The antibody Fv in this run covers a patch of a bacterial DUF302 domain-containing protein where a helix runs into an exposed loop, beside the end of a pair of strands. The patch mixes hydrophobic side chains with charges of both signs.

Target sequence: MSYYFSKTLHISFDRAIAKVTESLQQSGFGILTEIDVQATMMKKLKIDMQSYKILGACNPAFAYQALQIEDKIGTMLPCNVVVQQTENGVEIAAIDPVASMQAVENPTLKEISEQVRVKLEEAIDRLED

Starting design: VH: QVQLLESGGKLVKPGGSLRLSCAASGFTFSDSNMIWIRQAPGKGLEWISYIDRSGDEIIYADSLMGRFTISRDNAKNSLYLQMNSLRTEDTAVYYCARLGQFDLYKKEPAGGLEHWGQGTLVTVSS VL: DIVMTQSPLSLPVTPGEPASISCRSSQSLQNDDGVNLLEWYLQKPGQSPQLLIYLASERQSGVPDRFSGSGSGTDFTLKISRVEAEDAGVYYCMQVYEDPDTFGGGTKVEIK

A model of the two together, with the target as the first chain:
């Protein structure tokens, strides 16, 4: 069972960031956080790696509902989307929130996580070169 | 396999200009950070300049005093060093180098200046 | 700029014996996370330099385990437990703590 949905695009890294940001917005997600992992490794260790960003995607309506049900759910928010350079293109991977929340023993939250999964999967499926 | 090939080194007179090139292959050049290093005959290594993958972050050694310009053309897989107002103390073998890059798919650790070219000799003399 | 001082300048070594090279920096190379941003390079006669050690103590792939790096802050050491003929050359340390990066002056290792 995979914990993410992914697609590879054959475009530049920066264009892939722009495309996934737009697709997430169409599914109701704004980008709240951005971690440039390559830049962080260079700054902290002077070790380079392939370009790699973690985007924190948030749908505020779903986030508000989840927090009302499980106040500690903020430890699993926002939903992470990874964009990384590979030899064969730029891969974009979004967390499957149903898989990530399996340890949360709150059945009311399951319905919300399934709705979020559908929206994230649609955002990834919509990506085209 | 990673390959770096410097070219353009030759004899020039003091005050002259020269452009060095470094042709890259065997890796994704547009996703790599690049460095120039030089070595005067019989002397040690001197770090000269750095340019990141996008060309937005550029660093020079203070000793260059603004006389050199690093640049890159990612479409041509090429790194450049434009050298102006050359002095006799700029006589050296010039190396291009690629900063080692951790490969997430091969899971091979990497650090430091992992790949070096063979060097090209610049002689500044009357 | 950070000044890197190596000693000795020249080190004749009998094959099979240990060797030790010192590198000192004019300021600490340890960042806020406790990481020491120092590298070691070897330039064999007639060759381009090659990386041996990064992060003060991490061996580059393919470097024999007879090479080890140690130290922290301003004082670093490269050790070769049993020198072989192929280890001859000039050894350089380089700091990558602050821009611009700077090399030490080099230590020439000669096999006697």
């Amino acid at each position: 069972m995979s914990y993410y949905f992914s697609k590879t695009l054959h475009i530049s890294f920066d264009r892939a960031i722009a495309k996934v940001t737009e697709s997430l917005q169409q599914s109701g997600f704004g980008i709240l956080t951005e971690i440039d992992v390559q830049a962080t490794m260079m700054k902290k260790l002077k070790i380079d790696m392939q370009s790699y960003k973690i985007l924190g995607a948030c749908n505020p309506a779903f986030a508000y509902q989840a927090l009302q049900i499980e106040d500690k759910i903020g430890t699993m928010l926002p939903c992470n989307v990874v964009v990384q350079q590979t030899e064969n293109g730029v891969e974009i991977a979004a967390i499957d929130p149903v898989a990530s929340m399996q340890a949360v023993e709150n059945p009311t939250l399951k319905e919300i996580s399934e709705q979020v999964r559908v929206k994230l999967e649609e955002a990834i499926d919509r990506l085209e070169d | 396999q990673v390959q770096l090939l410097e070219s353009g080194g030759k004899l020039v007179k003091p005050g002259g200009s020269l452009r060095l090139s470094c042709a890259a292959s065997g890796f994704t050049f547009s996703d790599s950070n690049m460095i120039w290093i030089r070595q005067a005959p019989g002397k040690g290594l001197e770090w000269i300049s750095y340019i990141d993958r996008s060309g937005d972050e550029i660093i020079y050694a203070d000793s260059l005093m603004g006389r050199f310009t690093i640049s890159r053309d990612n479409a041509k897989n090429s790194l450049y060093l434009q050298m102006n107002s050359l002095r006799t103390e700029d006589t050296a073998v010039y190396y291009c180098a690629r900063l080692g890059q951790f490969d997430l798919y091969k899971k091979e650790p990497a650090g430091g200046l992992e790949h070096w070219g063979q060097g090209t000799l610049v002689t500044v003399s009357s | 700029d950070i000044v890197m001082t190596q000693s000795p300048l020249s080190l004749p070594v009998t094959p099979g014996e240990p060797a030790s090279i010192s590198c000192r920096s004019s300021q600490s190379l340890q960042n806020d996370d406790g990481v020491n941003l120092l590298e070691w390079y070897l330039q064999k006669p007639g060759q381009s330099p090659q990386l041996l050690i990064y992060l003060a103590s991490e061996r580059q792939s393919g470097v024999p385990d007879r090479f080890s790096g140690s130290g922290s802050g301003t004082d670093f050491t490269l050790k070769i437990s049993r020198v072989e003929a192929e280890d001859a050359g000039v050894y350089y340390c380089m700091q990558v703590y602050e821009d611009p990066d700077t090399f030490g002056g080099g230590t020439k290792v000669e096999i006697k």

All structures and binding outcomes here are computational predictions, not experimental measurements. Binder residues are marked HC (heavy chain) or LC (light chain), and numbering is sequential along each chain. Each step changes the running best, initially the starting design, and is compared with it.

## Step 1: LC N31R

Q: LC N31, in CDR-L1, hydrogen bonds to the backbone of target K44. What does LC N31R do?

A: The variant ranks far lower and is dropped. The model cannot place it reliably on the target. Arginine is probably too long to keep that backbone bond, and it brings positive charge toward a lysine-rich stretch.

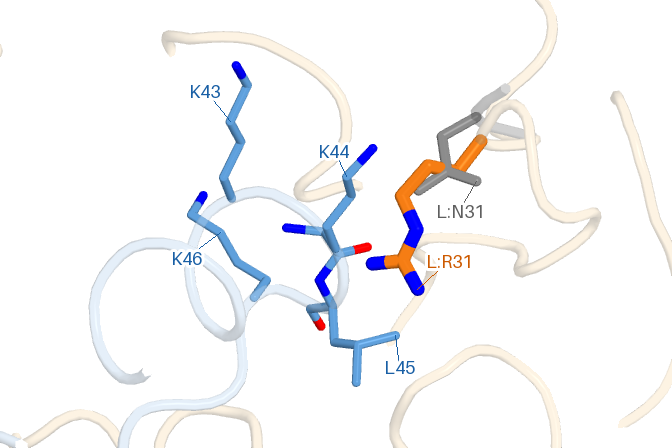
LC N31R overlaid on the earlier pose near target K43 through K46, with the old side chain gray, the new one orange and target residues blue. Each close-up shows one of several predicted models, with close polar atoms joined by dashes; only those that persist from model to model count as bonds in the text.

## Step 2: HC F102A and Y105E

Q: In CDR-H3, HC F102 packs against target M49 and shares a backbone hydrogen bond with target D48. HC Y105 hydrogen bonds to target Q84 and E91 and lies against Q84 and T86. How do HC F102A and Y105E fare together?

A: The pair is predicted to bind better and becomes the running best. HC A102 keeps both of its predecessor's interactions, suggesting that the ring is dispensable. HC E105 retains only the packing on target T86. Elsewhere, HC D31 loses contact with target Q85 and the S51 backbone, and HC R53 with the M49 backbone. These losses do not explain the gain.

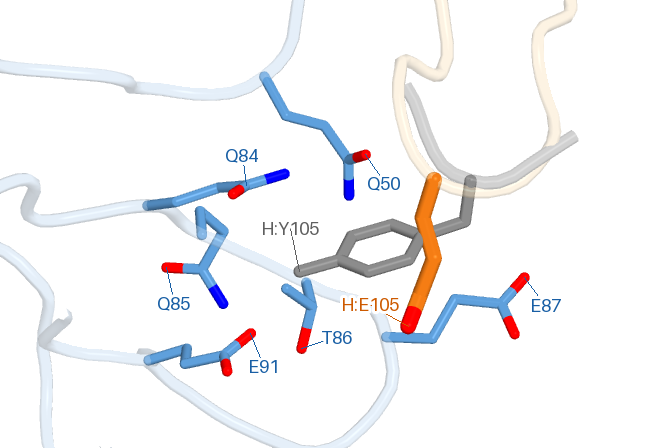
HC Y105E with target Q84, T86, E87 and E91.

## Step 3: HC Q101Y and A102F

Q: HC Q101 hydrogen bonds to target D48 and packs along D48, M49 and Q50, while HC A102 contacts the D48 backbone and M49. What follows from HC Q101Y with A102F?

A: The ranking is about level, so the running best stands. HC Y101 keeps the packing but bonds to the target Q50 backbone instead of D48, and HC F102 makes the same contacts as alanine. HC N33 and R53 gain hydrogen bonds, while the HC K106 salt bridge to target E87 and light-chain packing on target I47 disappear. Gains and losses may cancel.

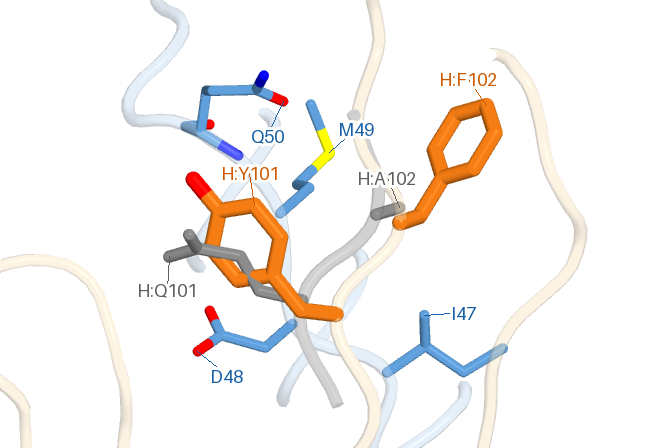
HC Q101Y and A102F beside target I47 through Q50.

## Step 4: LC D32E

Q: LC D32, in CDR-L1, has no lasting contact with the target. Does LC D32E matter?

A: It is predicted to be harmless but no help, and is not kept. Glutamate finds no steady partner either, so its extra length probably just extends into solvent.

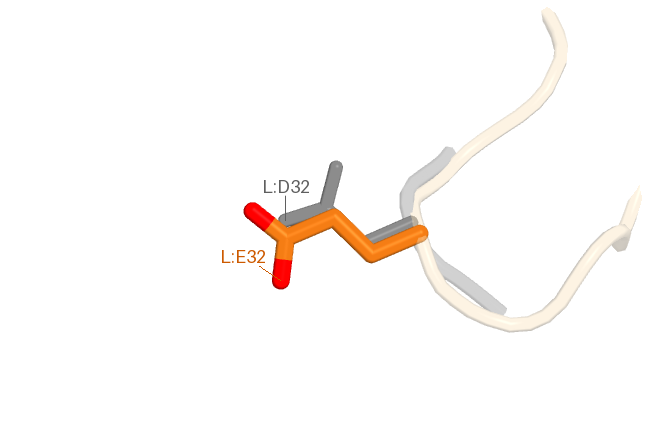
LC D32E, with no target residue near enough to draw.

## Step 5: HC A102D, LC D33Q and L55F

Q: HC A102 sits against target D48 and M49, LC D33 forms a salt bridge with target K44, and LC L55 in CDR-L2 leans on target I47. What happens with HC A102D, LC D33Q and LC L55F?

A: This combination is predicted to bind far worse and is discarded. No dependable pose emerges. A carboxylate beside target D48 could be repelled, glutamine cannot form the salt bridge, and phenylalanine may crowd target I47, but these effects cannot be separated.

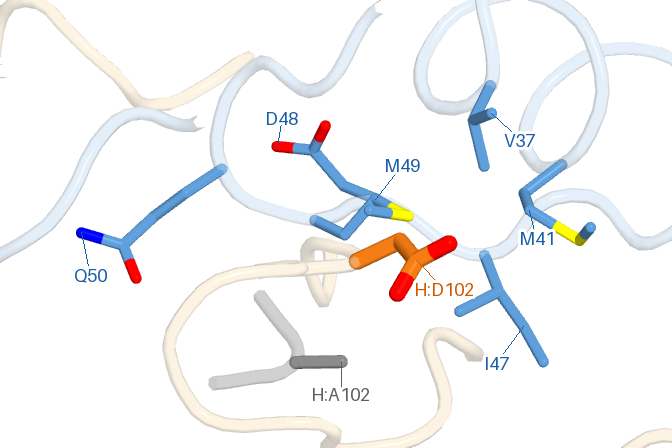
HC A102D overlaid on the earlier pose, near target I47 through Q50.

## Step 6: HC D31S

Q: HC D31, in CDR-H1, now only grazes target Q38, D48 and Q50. What is the effect of HC D31S?

A: This change is expected to enhance affinity, and it joins the running best. Serine merely brushes target D48, so new contacts do not account for the gain. More likely, it helps to remove a negative charge that has no partner and sits near another aspartate.

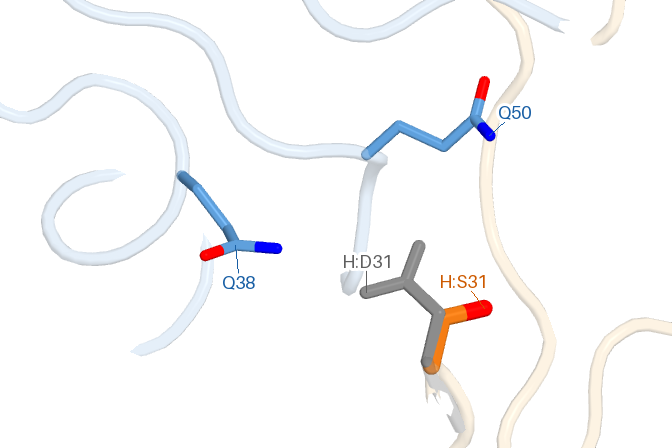
HC D31S with target Q38 and Q50.

## Step 7: HC S31R, D103N and LC D32E

Q: HC S31 is at the fringe of target D48, HC D103 lies near the like charge of target E87, and LC D32 has no steady partner. How do HC S31R, HC D103N and LC D32E compare?

A: By the score, little changes, and none is carried forward. HC R31 packs against target Q85, HC N103 hydrogen bonds to target E87, and LC E32 stays free. HC E105 gains a bond to the target E87 backbone, while LC Y54 leaves target I47. Any relief of repulsion may be offset by the other changes.

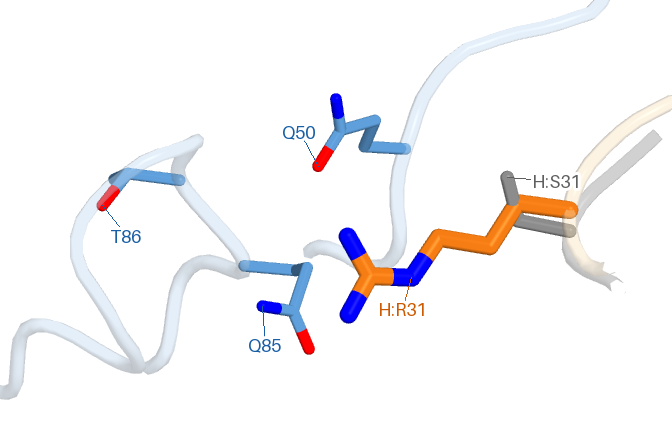
HC S31R near target Q50, Q85 and T86.

## Step 8: LC D32E

Q: LC D32 still makes no regular target contact. What does LC D32E do alone, now that HC S31 is in place?

A: Predicted binding is again about the same, and the aspartate stays. Glutamate remains out of steady contact, consistent with a position outside the interface.

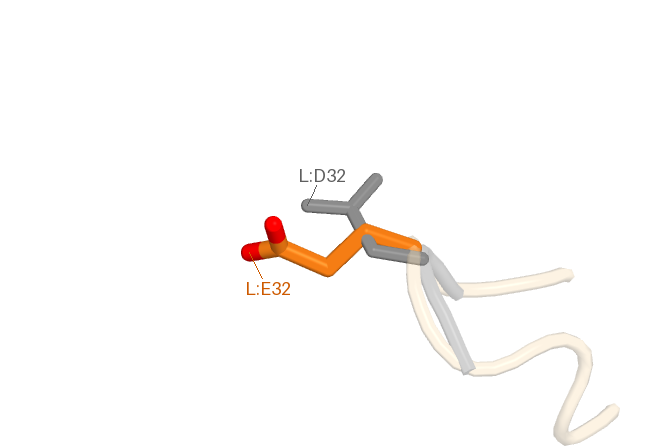
LC D32E, with the target too distant to be shown.

## Step 9: HC L104R and LC L37D

Q: HC L104 rests on target M49 and Y52, and LC L37 on target L45. What comes of HC L104R with LC L37D?

A: The result is far inferior by the score and is set aside. Its binding pose is uncertain. Both changes put a charge where leucine meets hydrophobic surface, and burying either would probably be costly.

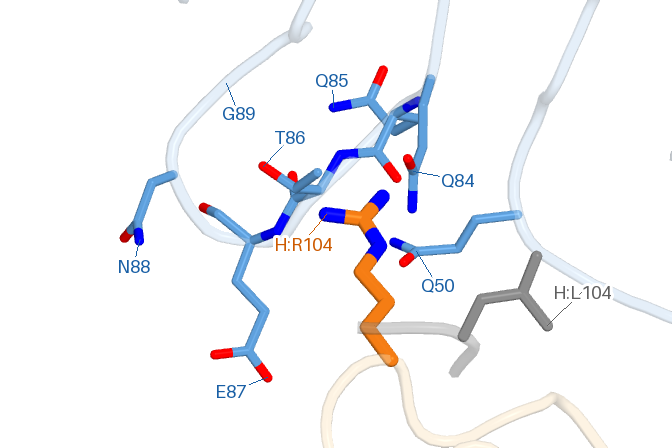
HC L104R overlaid on the earlier pose, near target Q50 and Q84 through G89.

## Step 10: HC L99W and K106R

Q: In CDR-H3, HC L99 packs against target M42 and D48, and HC K106 pairs with target E87. How does the design respond to HC L99W and K106R?

A: The changes are expected to reduce affinity sharply, and neither is kept. HC W99 adds contact with target K46, HC R106 preserves the salt bridge, and HC S31 and R53 find new partners. However, the salt bridges from HC R53 to target D48 and from LC D33 to target K44 break, and LC L55 leaves target L45. The bulky tryptophan may shift the binder, though it is not tested alone.

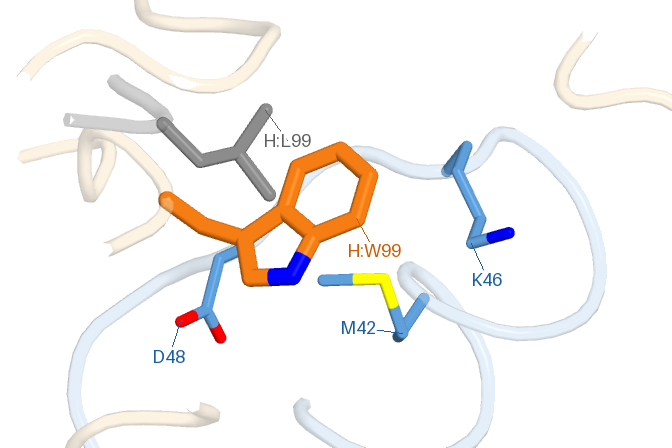
HC L99W with target M42, K46 and D48.

## Step 11: HC D103N, L104P and LC D33F

Q: HC D103 is close to the negative charge of target E87, HC L104 packs against target M49 and Y52, and LC D33 pairs with target K44. Where do HC D103N, HC L104P and LC D33F leave the design?

A: It ranks higher, and all three enter the running best. HC N103 lies against target Q50, HC P104 keeps the contact with target M49, and LC F33 packs along target K44. HC E105 gains a bond to the target E87 backbone, while LC Y54 and L55 lose packing on target I47 and L45, respectively.

Asparagine may ease repulsion, proline may stiffen CDR-H3, and a ring can cover lysine's hydrocarbon stem. None can be credited alone, and HC D103N also appears in the level result of step 7.

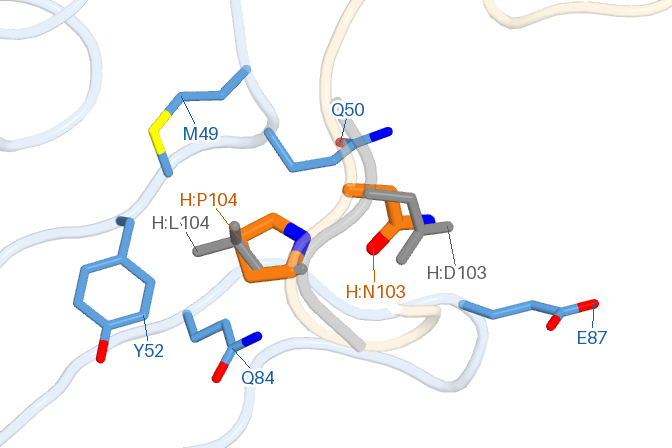
HC L104P and D103N with target M49, Q50, Y52 and E87.

## Step 12: HC E105R, G111S and LC L37D

Q: HC E105 contacts target T86 and the E87 backbone, HC G111 skims target I47, and LC L37 packs against target L45. What do HC E105R, HC G111S and LC L37D do?

A: Together they are predicted to be very harmful, so the running best is unchanged. The model settles on no trustworthy arrangement. LC L37D is shared with step 9, making a charge against target L45 a suspect, although it has companions both times.

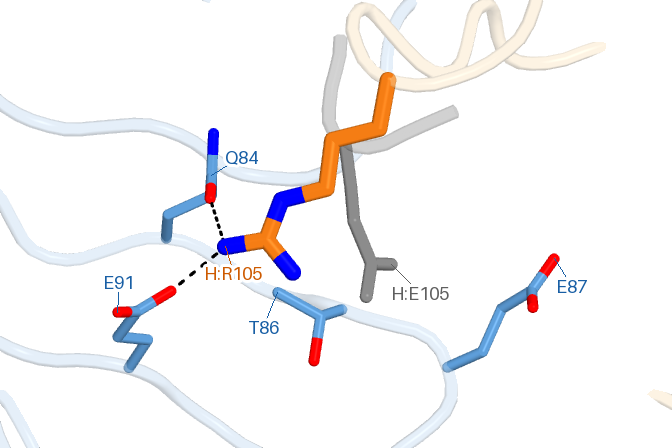
HC E105R near target Q84, T86, E87 and E91.

## Step 13: HC S31R and E105D

Q: HC S31 lightly touches target D48, while HC E105 packs on target T86 and bonds to the E87 backbone. How do HC S31R and E105D perform?

A: This variant is predicted to bind worse and is not adopted. HC R31 again meets target Q85. HC D105 holds on to target T86 but loses the backbone bond, probably because it is shorter. That loss is a plausible cause, though the arginine may contribute.

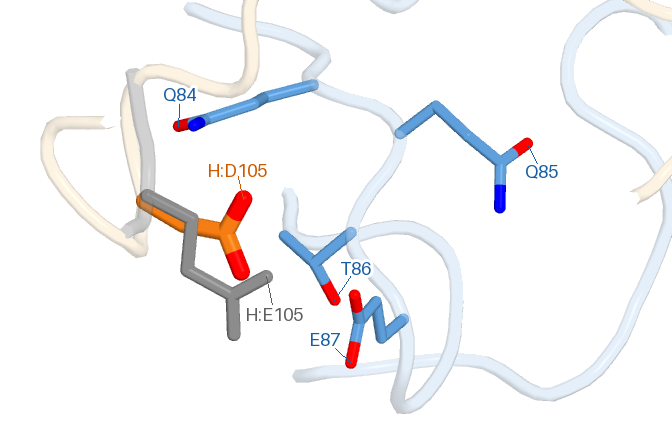
HC E105D beside target Q84 through E87.

## Step 14: HC G100Y and LC F33W

Q: HC G100 makes only glancing contact with target D48, and LC F33 lies along target K44. What is the outcome of HC G100Y with LC F33W?

A: The design ranks much lower, and both changes are dropped. The new residues touch the same partners, and LC Y54 and L55 even regain packing on target I47 and L45. The contacts do not explain the drop; CDR-H3 may need glycine's flexibility here.

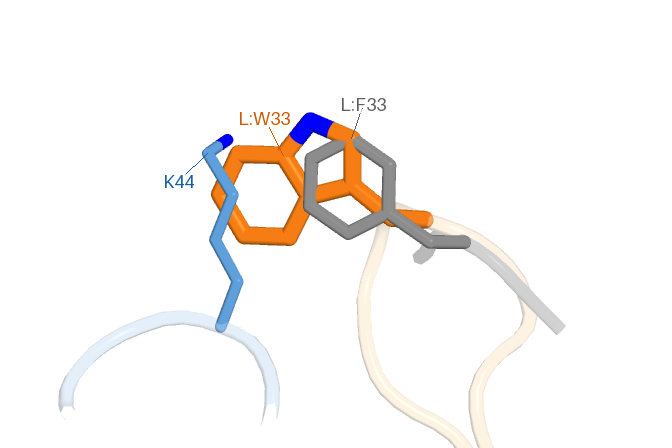
LC F33W with target K44.

## Step 15: LC V35R

Q: LC V35, in CDR-L1, packs against target L45. How does LC V35R fare?

A: A large loss of affinity is expected, and valine stays. The variant's position on the target is unresolved. A long, positive side chain is probably a poor match for a leucine flanked by lysines.

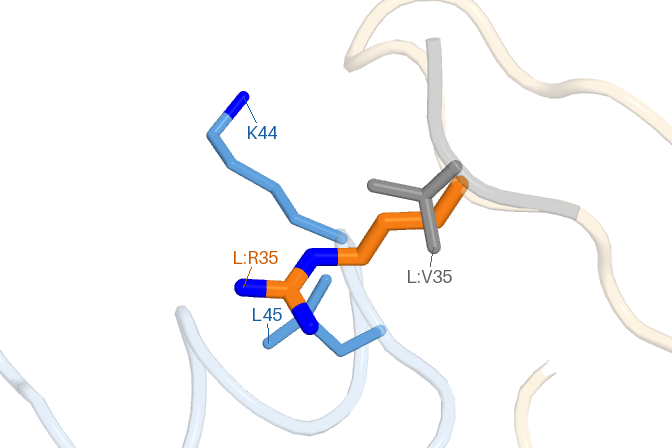
LC V35R overlaid on the earlier pose, next to target K44 and L45.

## Step 16: HC S31W, N33D and G100L

Q: HC N33 hydrogen bonds to target D48, which HC S31 and G100 only brush. What happens with HC S31W, N33D and G100L?

A: Predicted binding is far worse, and the changes are rejected. No convincing pose is found. HC D33 would face target D48 with a like charge, and the two larger side chains may crowd the site. Any of them could be responsible.

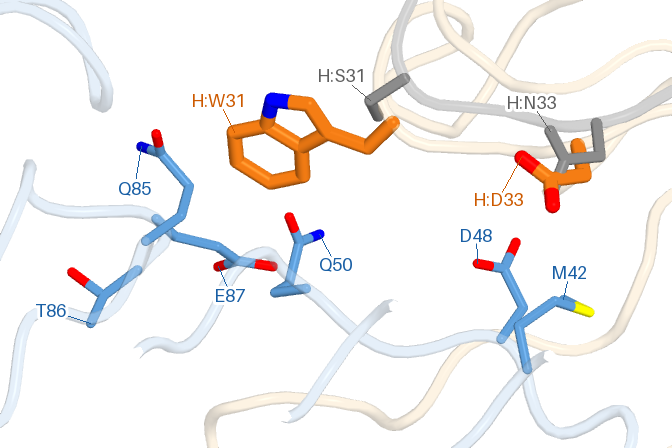
HC S31W and N33D near target M42, D48 and Q50.

## What this target wants

The overall best is the design from step 11, carrying HC D31S, F102A, D103N, L104P and Y105E, plus LC D33F. It ranks far higher than the start, and its interface is modelled with confidence.

Final design: VH: QVQLLESGGKLVKPGGSLRLSCAASGFTFSSSNMIWIRQAPGKGLEWISYIDRSGDEIIYADSLMGRFTISRDNAKNSLYLQMNSLRTEDTAVYYCARLGQANPEKKEPAGGLEHWGQGTLVTVSS VL: DIVMTQSPLSLPVTPGEPASISCRSSQSLQNDFGVNLLEWYLQKPGQSPQLLIYLASERQSGVPDRFSGSGSGTDFTLKISRVEAEDAGVYYCMQVYEDPDTFGGGTKVEIK

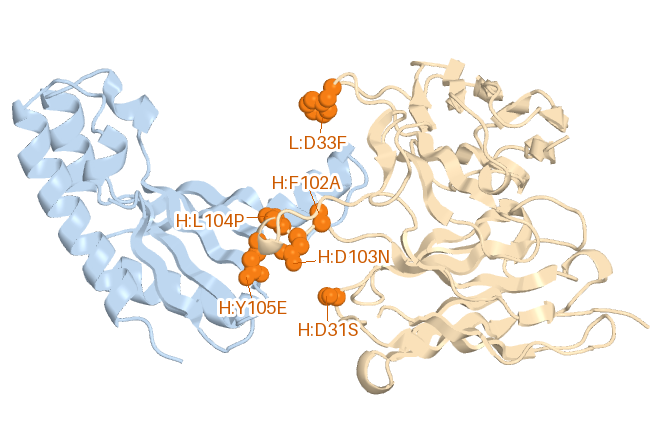
The final complex, with the target pale blue, the binder pale orange and side chains that differ from the start as orange spheres.

The predictions favor surrounding target D48 with hydrogen bond donors and positive charge, supplied by HC N33, Q101 and R53. HC A102 grips the same loop through its backbone and needs no large side chain. Toward the strands, they favor glutamate at HC 105 reaching target T86 and the E87 backbone, with HC K106 pairing with E87.

Moderately sized hydrophobic residues suit the nonpolar surface: HC L99 on target M42, HC P104 on M49, LC V35 and L37 on L45, and LC L55 on I47. Target K44 takes a backbone bond from LC N31 and packing from LC F33, while LC D99 and D101 balance target K46.

The predictions argue against arginine at LC 31 or 35 and extra negative charge near target D48. On weaker evidence from combined changes, they also discourage charges on the hydrophobic contacts and added bulk at HC 99 or 100.